User: Which surface does this minibinder cover on peptidoglycan-recognition protein SB2-like isoform X1 from Macrosteles quadrilineatus?

Target: MPPLTIVPRSDWGALPPQKEIADLPKPVLKVLMTKTRTLPCNNDEECKFHIRKMQAFHMGKGFEDIAYNFIITPDAKVYEGRGWYKVAPTPVERPEFKDAALVIAHIGDYPATDEIYRWQVRSTMAIIDYGILNNIVDFEVRMAEMYPFVCNEGFELEDPNHKFPIVDVTDKPE

Starting binder: MSAKEIKKELKKVEKMLKMANKLIKKLKERIEKLKEKGKDSKDDIWRLFLVMHLRSELEAIREELKKELKEVE

Backbone model:
């Protein structure tokens, strides 16, 4: 079984969840793949900062935590969001996913013709394969790709106009 | 791994491969029916892609286990 490396919450400086998050039932029956539709991040430190800002943005909208179970950067690295065992927000248009899905978000807004999109999809597949082989995810898991979506509280989580603050990390200390 | 443990894992992988192949066949038939009816098949296409990717990983695991078993026996 190929190893899966996940950047843990502590490594990117995640804040603790603001409230308790419901457990995701085992085995996981659904996976939702989405995009953040933000500007990309181009190295480890930029991506950690980007993910921290995303967490703050979601928390400011009233969510308990960053709204995704896992986040995949443009260089296809996997970051721990809510992790394997916690419910994440899902689109109101797909009520069958509510309280039932791992949500995996790809940073950026790459079209399917872009190699970066394909690398991010490969990391999503690696997460799902790992989950199935370790009995976290059901063998017959159903998957969907959806963006943009409006989640269960009426918020659009993606930023199609790149409204997240753009900060040049090379000019500012952490 | 002992030969006994390797044989147990091979049996598990072979079972999963049989399940994957059956599901792939079912999904391909389902996708064709949906297309004939003009219905959305995107979710089933993603499901098919996912299980085909898993099948490739299982095939690689099987080959590694067969190699390992040959070296132990």
């Amino acid at each position: 079984m190929p190893p899966l490396t996940i950047v843990p919450r502590s490594d990117w400086g995640a804040l603790p969840p603001q409230k308790e998050i419901a457990d995701l039932p085992k085995p996981v029956l659904k996976v939702l793949m989405t995009k953040t539709r933000t500007l990309p991040c181009n190295n480890d430190e930029e991506c950690k900062f980007h993910i921290r800002k995303m967490q703050a943005f979601h928390m400011g909208k009233g969510f308990e935590d960053i709204a995704y179970n896992f986040i995949i950067t443009p260089d296809a690295k996997v970051y721990e969001g809510r992790g394997w065992y916690k419910v994440a927000p899902t689109p109101v248009e797909r009520p069958e996913f509510k309280d039932a899905a791992l949500v995996i978000a790809h940073i950026g807004d790459y079209p399917a013709t872009d190699e970066i999109y394909r690398w991010q999809v490969r990391s999503t597949m690696a997460i799902i394969d790992y989950g199935i082989l370790n009995n976290i995810v059901d063998f017959e898991v159903r998957m969907a790709e959806m963006y943009p979506f409006v989640c269960n509280e009426g918020f659009e989580l993606e930023d199609p106009n790149h409204k997240f603050p753009i900060v040049d990390v090379t000019d500012k200390p952490e | 791994m002992s030969a006994k443990e390797i044989k147990k894992e091979l049996k598990k992988v072979e079972k999963m491969l049989k399940m994957a192949n059956k599901l792939i066949k079912k999904l391909k038939e389902r996708i064709e029916k949906l297309k004939e009816k003009g219905k959305d098949s995107k979710d089933d296409i993603w499901r098919l892609f996912l299980v085909m990717h898993l099948r490739s990983e299982l095939e690689a695991i099987r080959e590694e286990l067969k190699k390992e078993l040959k070296e132990v026996e």

Expert: It covers a largely nonpolar patch running from the target helix bearing Met125, Ile132 and Leu133 to loop residue Phe139 and strand residue Met143, with charges at Arg94, Asp129 and Arg142. The binder's second helix supplies most contacts, helped by its first. All structures and outcomes here are computed predictions, with no laboratory measurement behind them.

User: What happens when the binder has valine in place of Met16, leucine in place of Met19 and glutamate in place of Arg47?

Expert: This mutant comes out far behind in the prediction. Both methionines, on the first helix, originally rest against target Phe139, and Arg47, on the second, lies along target Arg142. Glutamate might seem a better charge match, but the mutant has no reliable placement, so its contacts cannot explain the result.

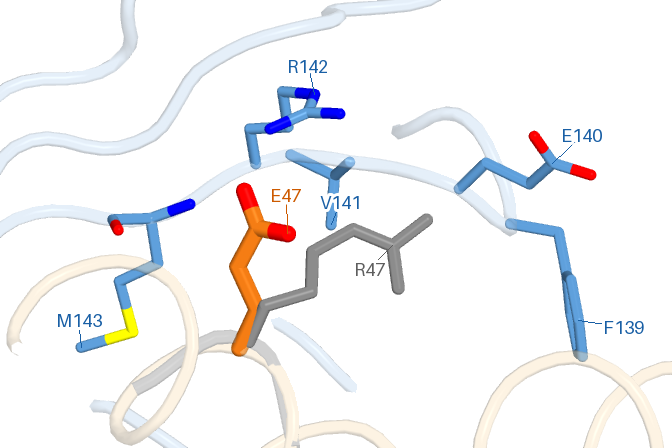
Glutamate in place of Arg47, overlaid on the earlier pose near target Glu140 and Arg142, with the old side chain gray, the new orange and target residues blue. Each close-up shows one of several predicted models, with close polar atoms joined by dashes; the text goes by what most predictions agree on, which may be fewer bonds.

User: And valine in place of Ser41?

Expert: It comes out ahead and becomes the best design so far. Neither side chain holds a steady target contact from this binder loop, though binder Leu50 gains packing against target Val141. Any benefit is probably indirect, perhaps through how the second helix sits.

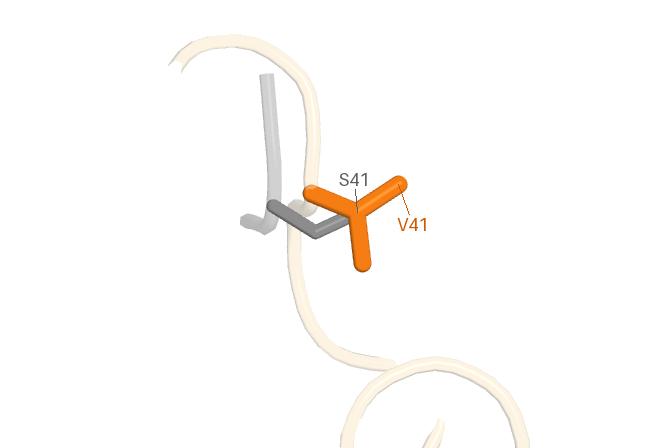
Valine in place of Ser41, with no target residue close enough to draw.

User: Keeping Val41, what about tyrosine in place of Met19, glycine in place of Asp43 and alanine in place of Leu50?

Expert: The prediction puts it far behind. Tyr19 keeps target Phe139 and hydrogen-bonds to Glu140, but Gly43 loses the salt bridge to target Arg94. Alanine only grazes the hollow that Leu50 fills among target Met125, Ile128, Val141 and Met143. Either loss could be responsible.

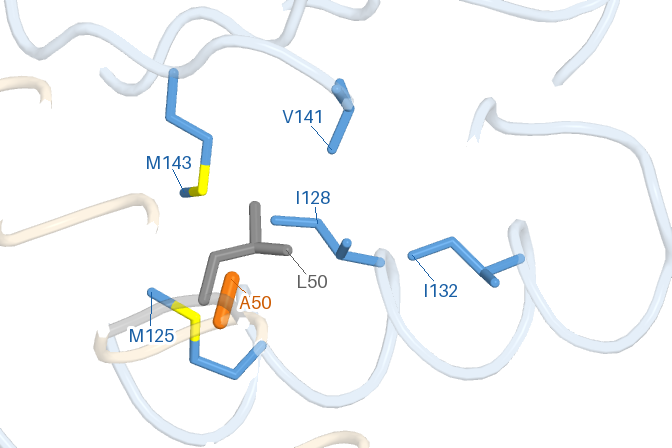
Alanine in place of Leu50, beside target Met125, Ile128 and Met143.

User: How about arginine in place of Met19?

Expert: It comes out about level and is not kept. Arginine's long chain preserves the packing on target Phe139 while its tip pairs with Glu140. Binder Leu50 and Leu54 lose contact with target Val141 and Asp129 respectively, which may offset that gain.

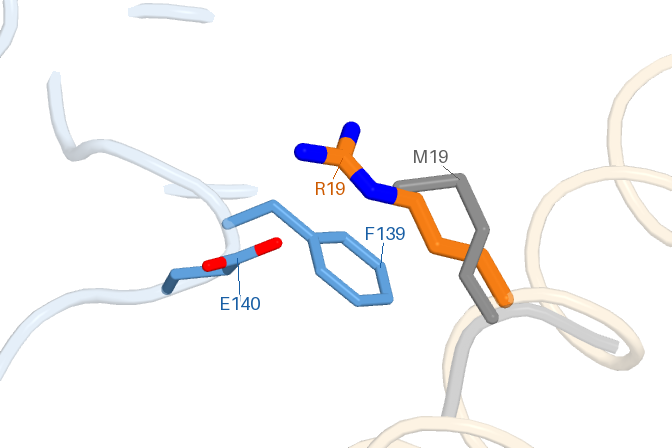
Arginine in place of Met19, beside target Phe139 and Glu140.

User: What does glutamine in place of Phe49 do?

Expert: That mutant falls far behind. Phe49, on the second helix, only brushes target Met125 in the best design so far, and glutamine makes no steady contact. Elsewhere, binder Asp43, Trp46 and Leu50 lose target Arg94, Glu145 and Val141 respectively. This suggests a shifted helix, though the local contacts do not say why.

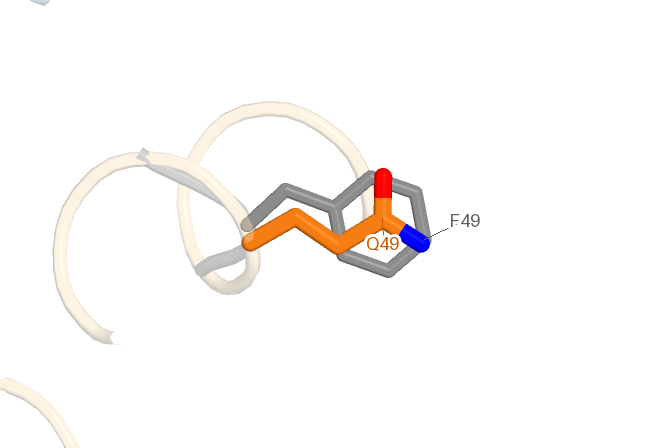
Glutamine in place of Phe49, with the old binder overlaid on the new pose and no target residue near enough to show.

User: And phenylalanine in place of Arg47, valine in place of Leu54 and leucine in place of Ile61?

Expert: Together they come out far behind, with no dependable pose. In the best design so far, Arg47 pairs with target Glu140, Leu54 nestles among target Asp129, Ile132, Leu133 and Phe139, and Ile61 skims Leu133. Removing the charge and shortening the leucine are both plausible costs.

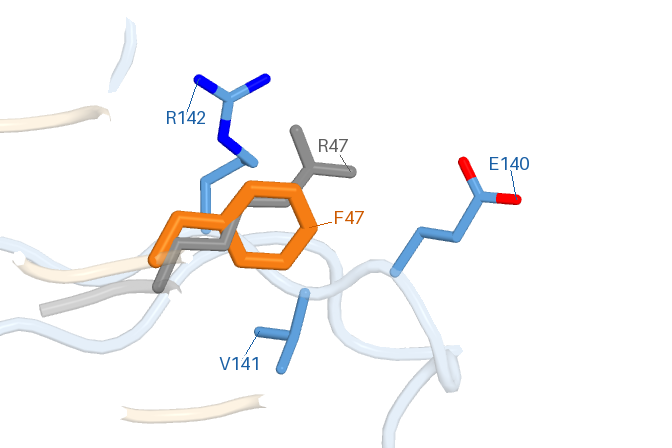
Phenylalanine in place of Arg47, near target Glu140, Val141 and Arg142.

User: What about arginine in place of Met19, glutamate in place of Asp43 and asparagine in place of Phe49?

Expert: This combination comes out ahead, and all three substitutions join Val41 in the best design so far. Arg19 again pairs with target Glu140. The longer Glu43 keeps the bridge to target Arg94 and adds packing on Ala144, while Asn49 just brushes target Met125. Binder Leu23 and Ile61 also reach target Glu140 and Met1 respectively. No single substitution can take the credit, but position 49 evidently need not be aromatic.

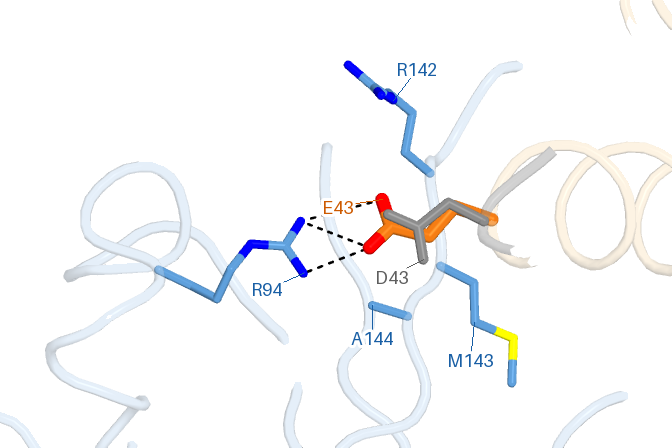
Glutamate in place of Asp43, beside target Arg94 and Ala144.

User: From there, how do arginine in place of Met16, threonine in place of Glu43 and alanine in place of Val51 fare?

Expert: They land far behind in the prediction. Arg16 trades packing on target Leu133 and Phe139 for a hydrogen bond to the Ile132 backbone. Thr43 gives up target Arg94, and Ala51 loses a faint touch on Phe139. A new bridge from binder Lys42 to target Glu145 apparently does not compensate.

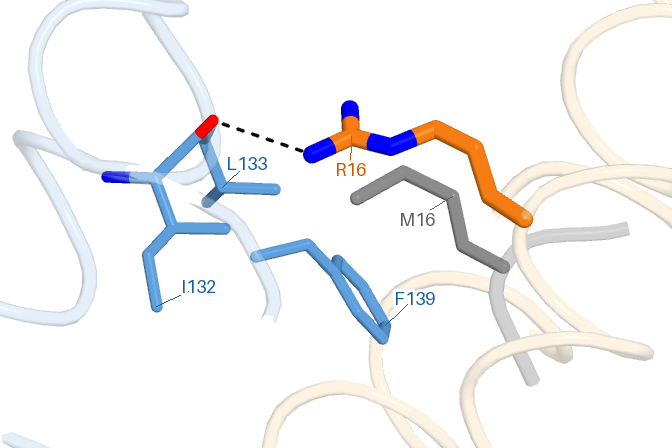
Arginine in place of Met16, near target Ile132, Leu133 and Phe139.

User: And glutamate in place of Met16, aspartate in place of Asn49 and leucine in place of Val51?

Expert: The mutant comes out far behind and cannot be placed with confidence. Positions 49 and 51 had only marginal contacts, so a charge facing nonpolar target Leu133 and Phe139 from position 16 is a reasonable but unproven suspect.

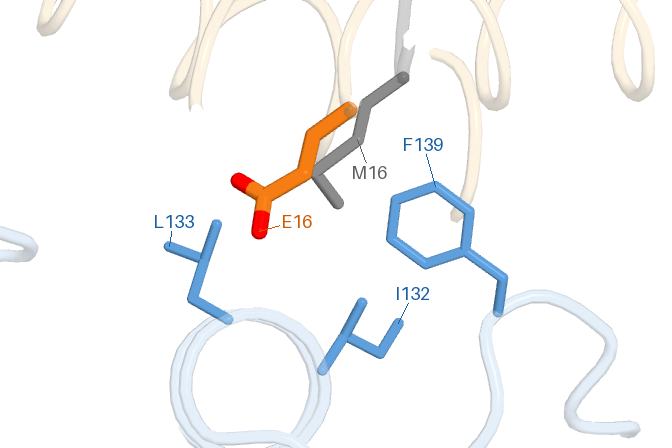
Glutamate in place of Met16, with target Ile132, Leu133 and Phe139.

User: What about tryptophan in place of Met16?

Expert: The prediction leaves it far behind. Tryptophan keeps target Leu133 and Phe139 and adds Ile132, so lost contacts are not the explanation. A slim, flexible methionine may simply fit this spot better.

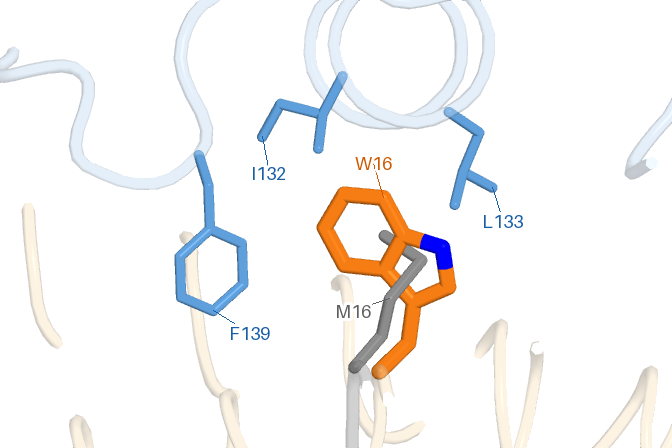
Tryptophan in place of Met16, against target Ile132, Leu133 and Phe139.

User: How about tyrosine in place of Asn49, tyrosine in place of His53 and lysine in place of Glu57?

Expert: This one comes out behind. Tyr49 hardly meets target Met125. Lys57 removes a like-charge pairing with target Asp129 but settles on Leu133, and Tyr53 packs on Met125 and Asp129 without histidine's hydrogen bond to the aspartate. Losing that bond may matter, as may binder Leu50 slipping off target Met143.

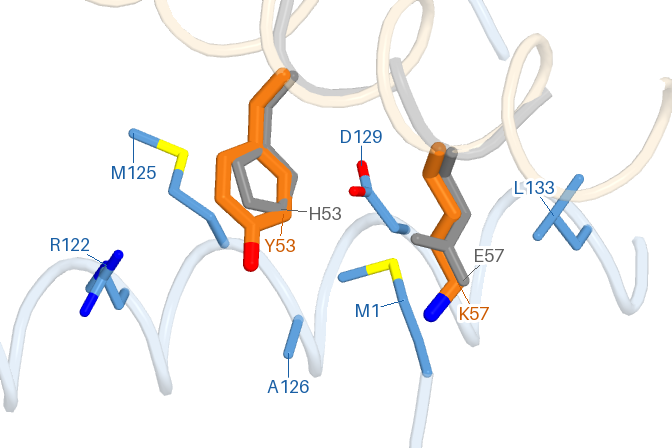
Tyrosine in place of His53 and lysine in place of Glu57, near target Met125, Asp129 and Leu133.

User: And tyrosine in place of Met16, valine in place of Trp46 and isoleucine in place of Leu58?

Expert: It ends up far behind, without a trustworthy pose. Trp46 spans target Met33, Val121, Met125, Met143 and Glu145, an area valine is unlikely to cover. Leu58 only skims target Leu133, but the bulky ring at position 16 could share the blame.

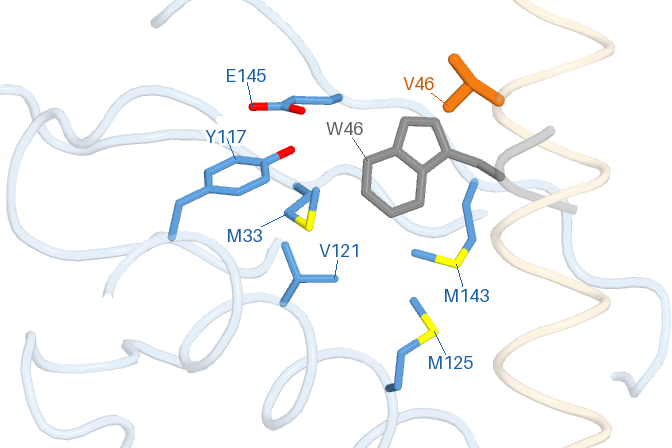
Valine in place of Trp46, among target Met33, Val121, Met125 and Met143.

User: What about phenylalanine in place of Met16, methionine in place of Arg19 and methionine in place of Leu54?

Expert: These come out far behind, and no convincing complex emerges. All three original residues pack on target Phe139, and Arg19 also pairs with Glu140. Reshaping that whole cluster may spoil its fit.

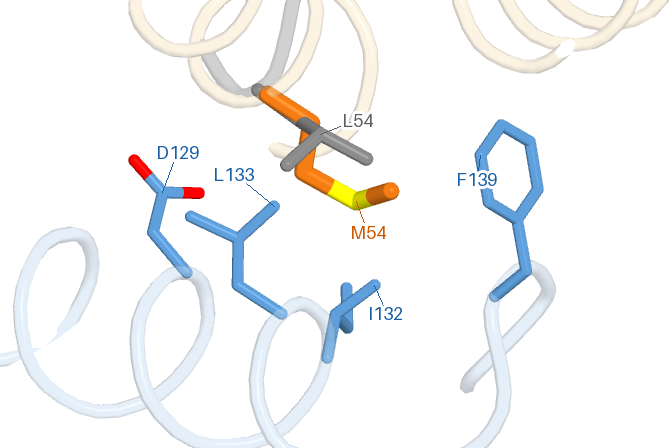
Methionine in place of Leu54, overlaid on the earlier pose beside target Asp129, Ile132, Leu133 and Phe139.

User: And isoleucine in place of Leu17, glutamine in place of Arg30 and threonine in place of Glu57?

Expert: The mutant comes out ahead and is now the best design so far. Positions 17 and 30, on the first helix, have no steady target contact before or after. Thr57 turns a like-charge encounter with target Asp129 into a hydrogen bond and packs on target Pro2. That is the likeliest explanation, although it is not tested alone.

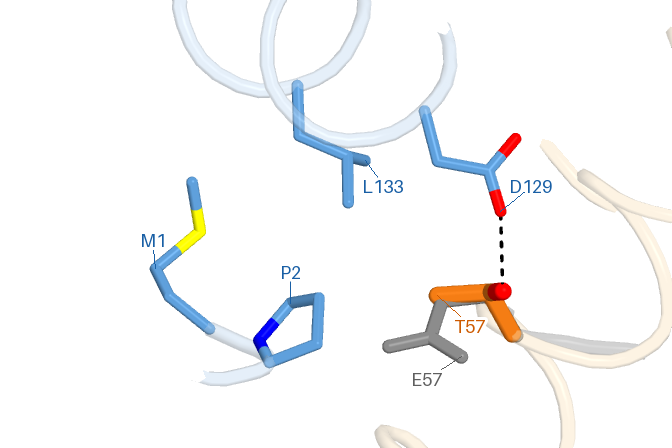
Threonine in place of Glu57, near target Pro2 and Asp129.

User: What does histidine in place of Asn49 do?

Expert: It comes out roughly even, so asparagine stays. Both only graze target Met125, consistent with a position at the interface's edge.

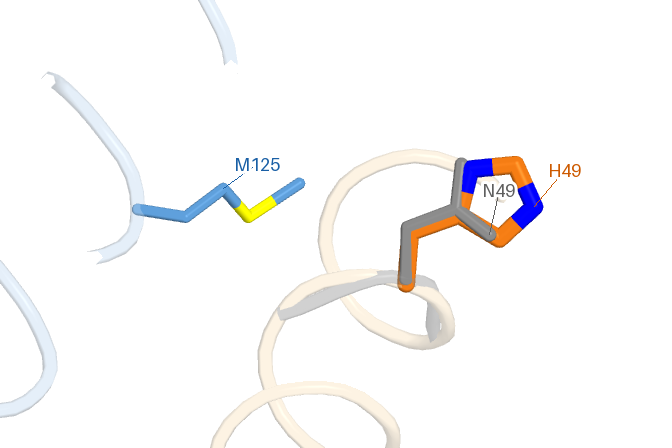
Histidine in place of Asn49, beside target Met125.

User: Which design is best overall, and what does this target want?

Expert: The best carries Ile17, Arg19, Gln30, Val41, Glu43, Asn49 and Thr57. It comes out far ahead of the start, with a confidently predicted interface.

Final binder: MSAKEIKKELKKVEKMIKRANKLIKKLKEQIEKLKEKGKDVKEDIWRLNLVMHLRSTLEAIREELKKELKEVE

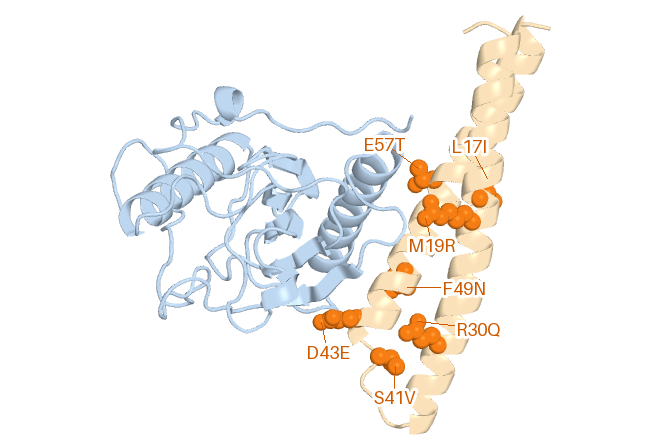
The final complex, with the target pale blue, the binder pale orange and side chains that differ from the start as orange spheres.

The predictions favor a nonpolar core on the binder: a broad Trp46 over target Val121, Met125 and Met143, Leu50 against target Ile128, and Leu54 with a flexible Met16 against target Leu133 and Phe139. Around it, they favor an acid at binder position 43 for target Arg94, arginines at 19 and 47 for target Glu140, and hydrogen-bonding His53 and Thr57 for target Asp129. Most of these preferences are inferred from contacts and combined substitutions.

They argue against shrinking the core side chains, removing the acid at 43, or replacing Met16, where every alternative tried is in a mutant that falls far behind. A like charge beside target Asp129 also seems best avoided. Position 49 accepts asparagine or histidine, but the glutamine result shows that even a marginal contact is not free to change.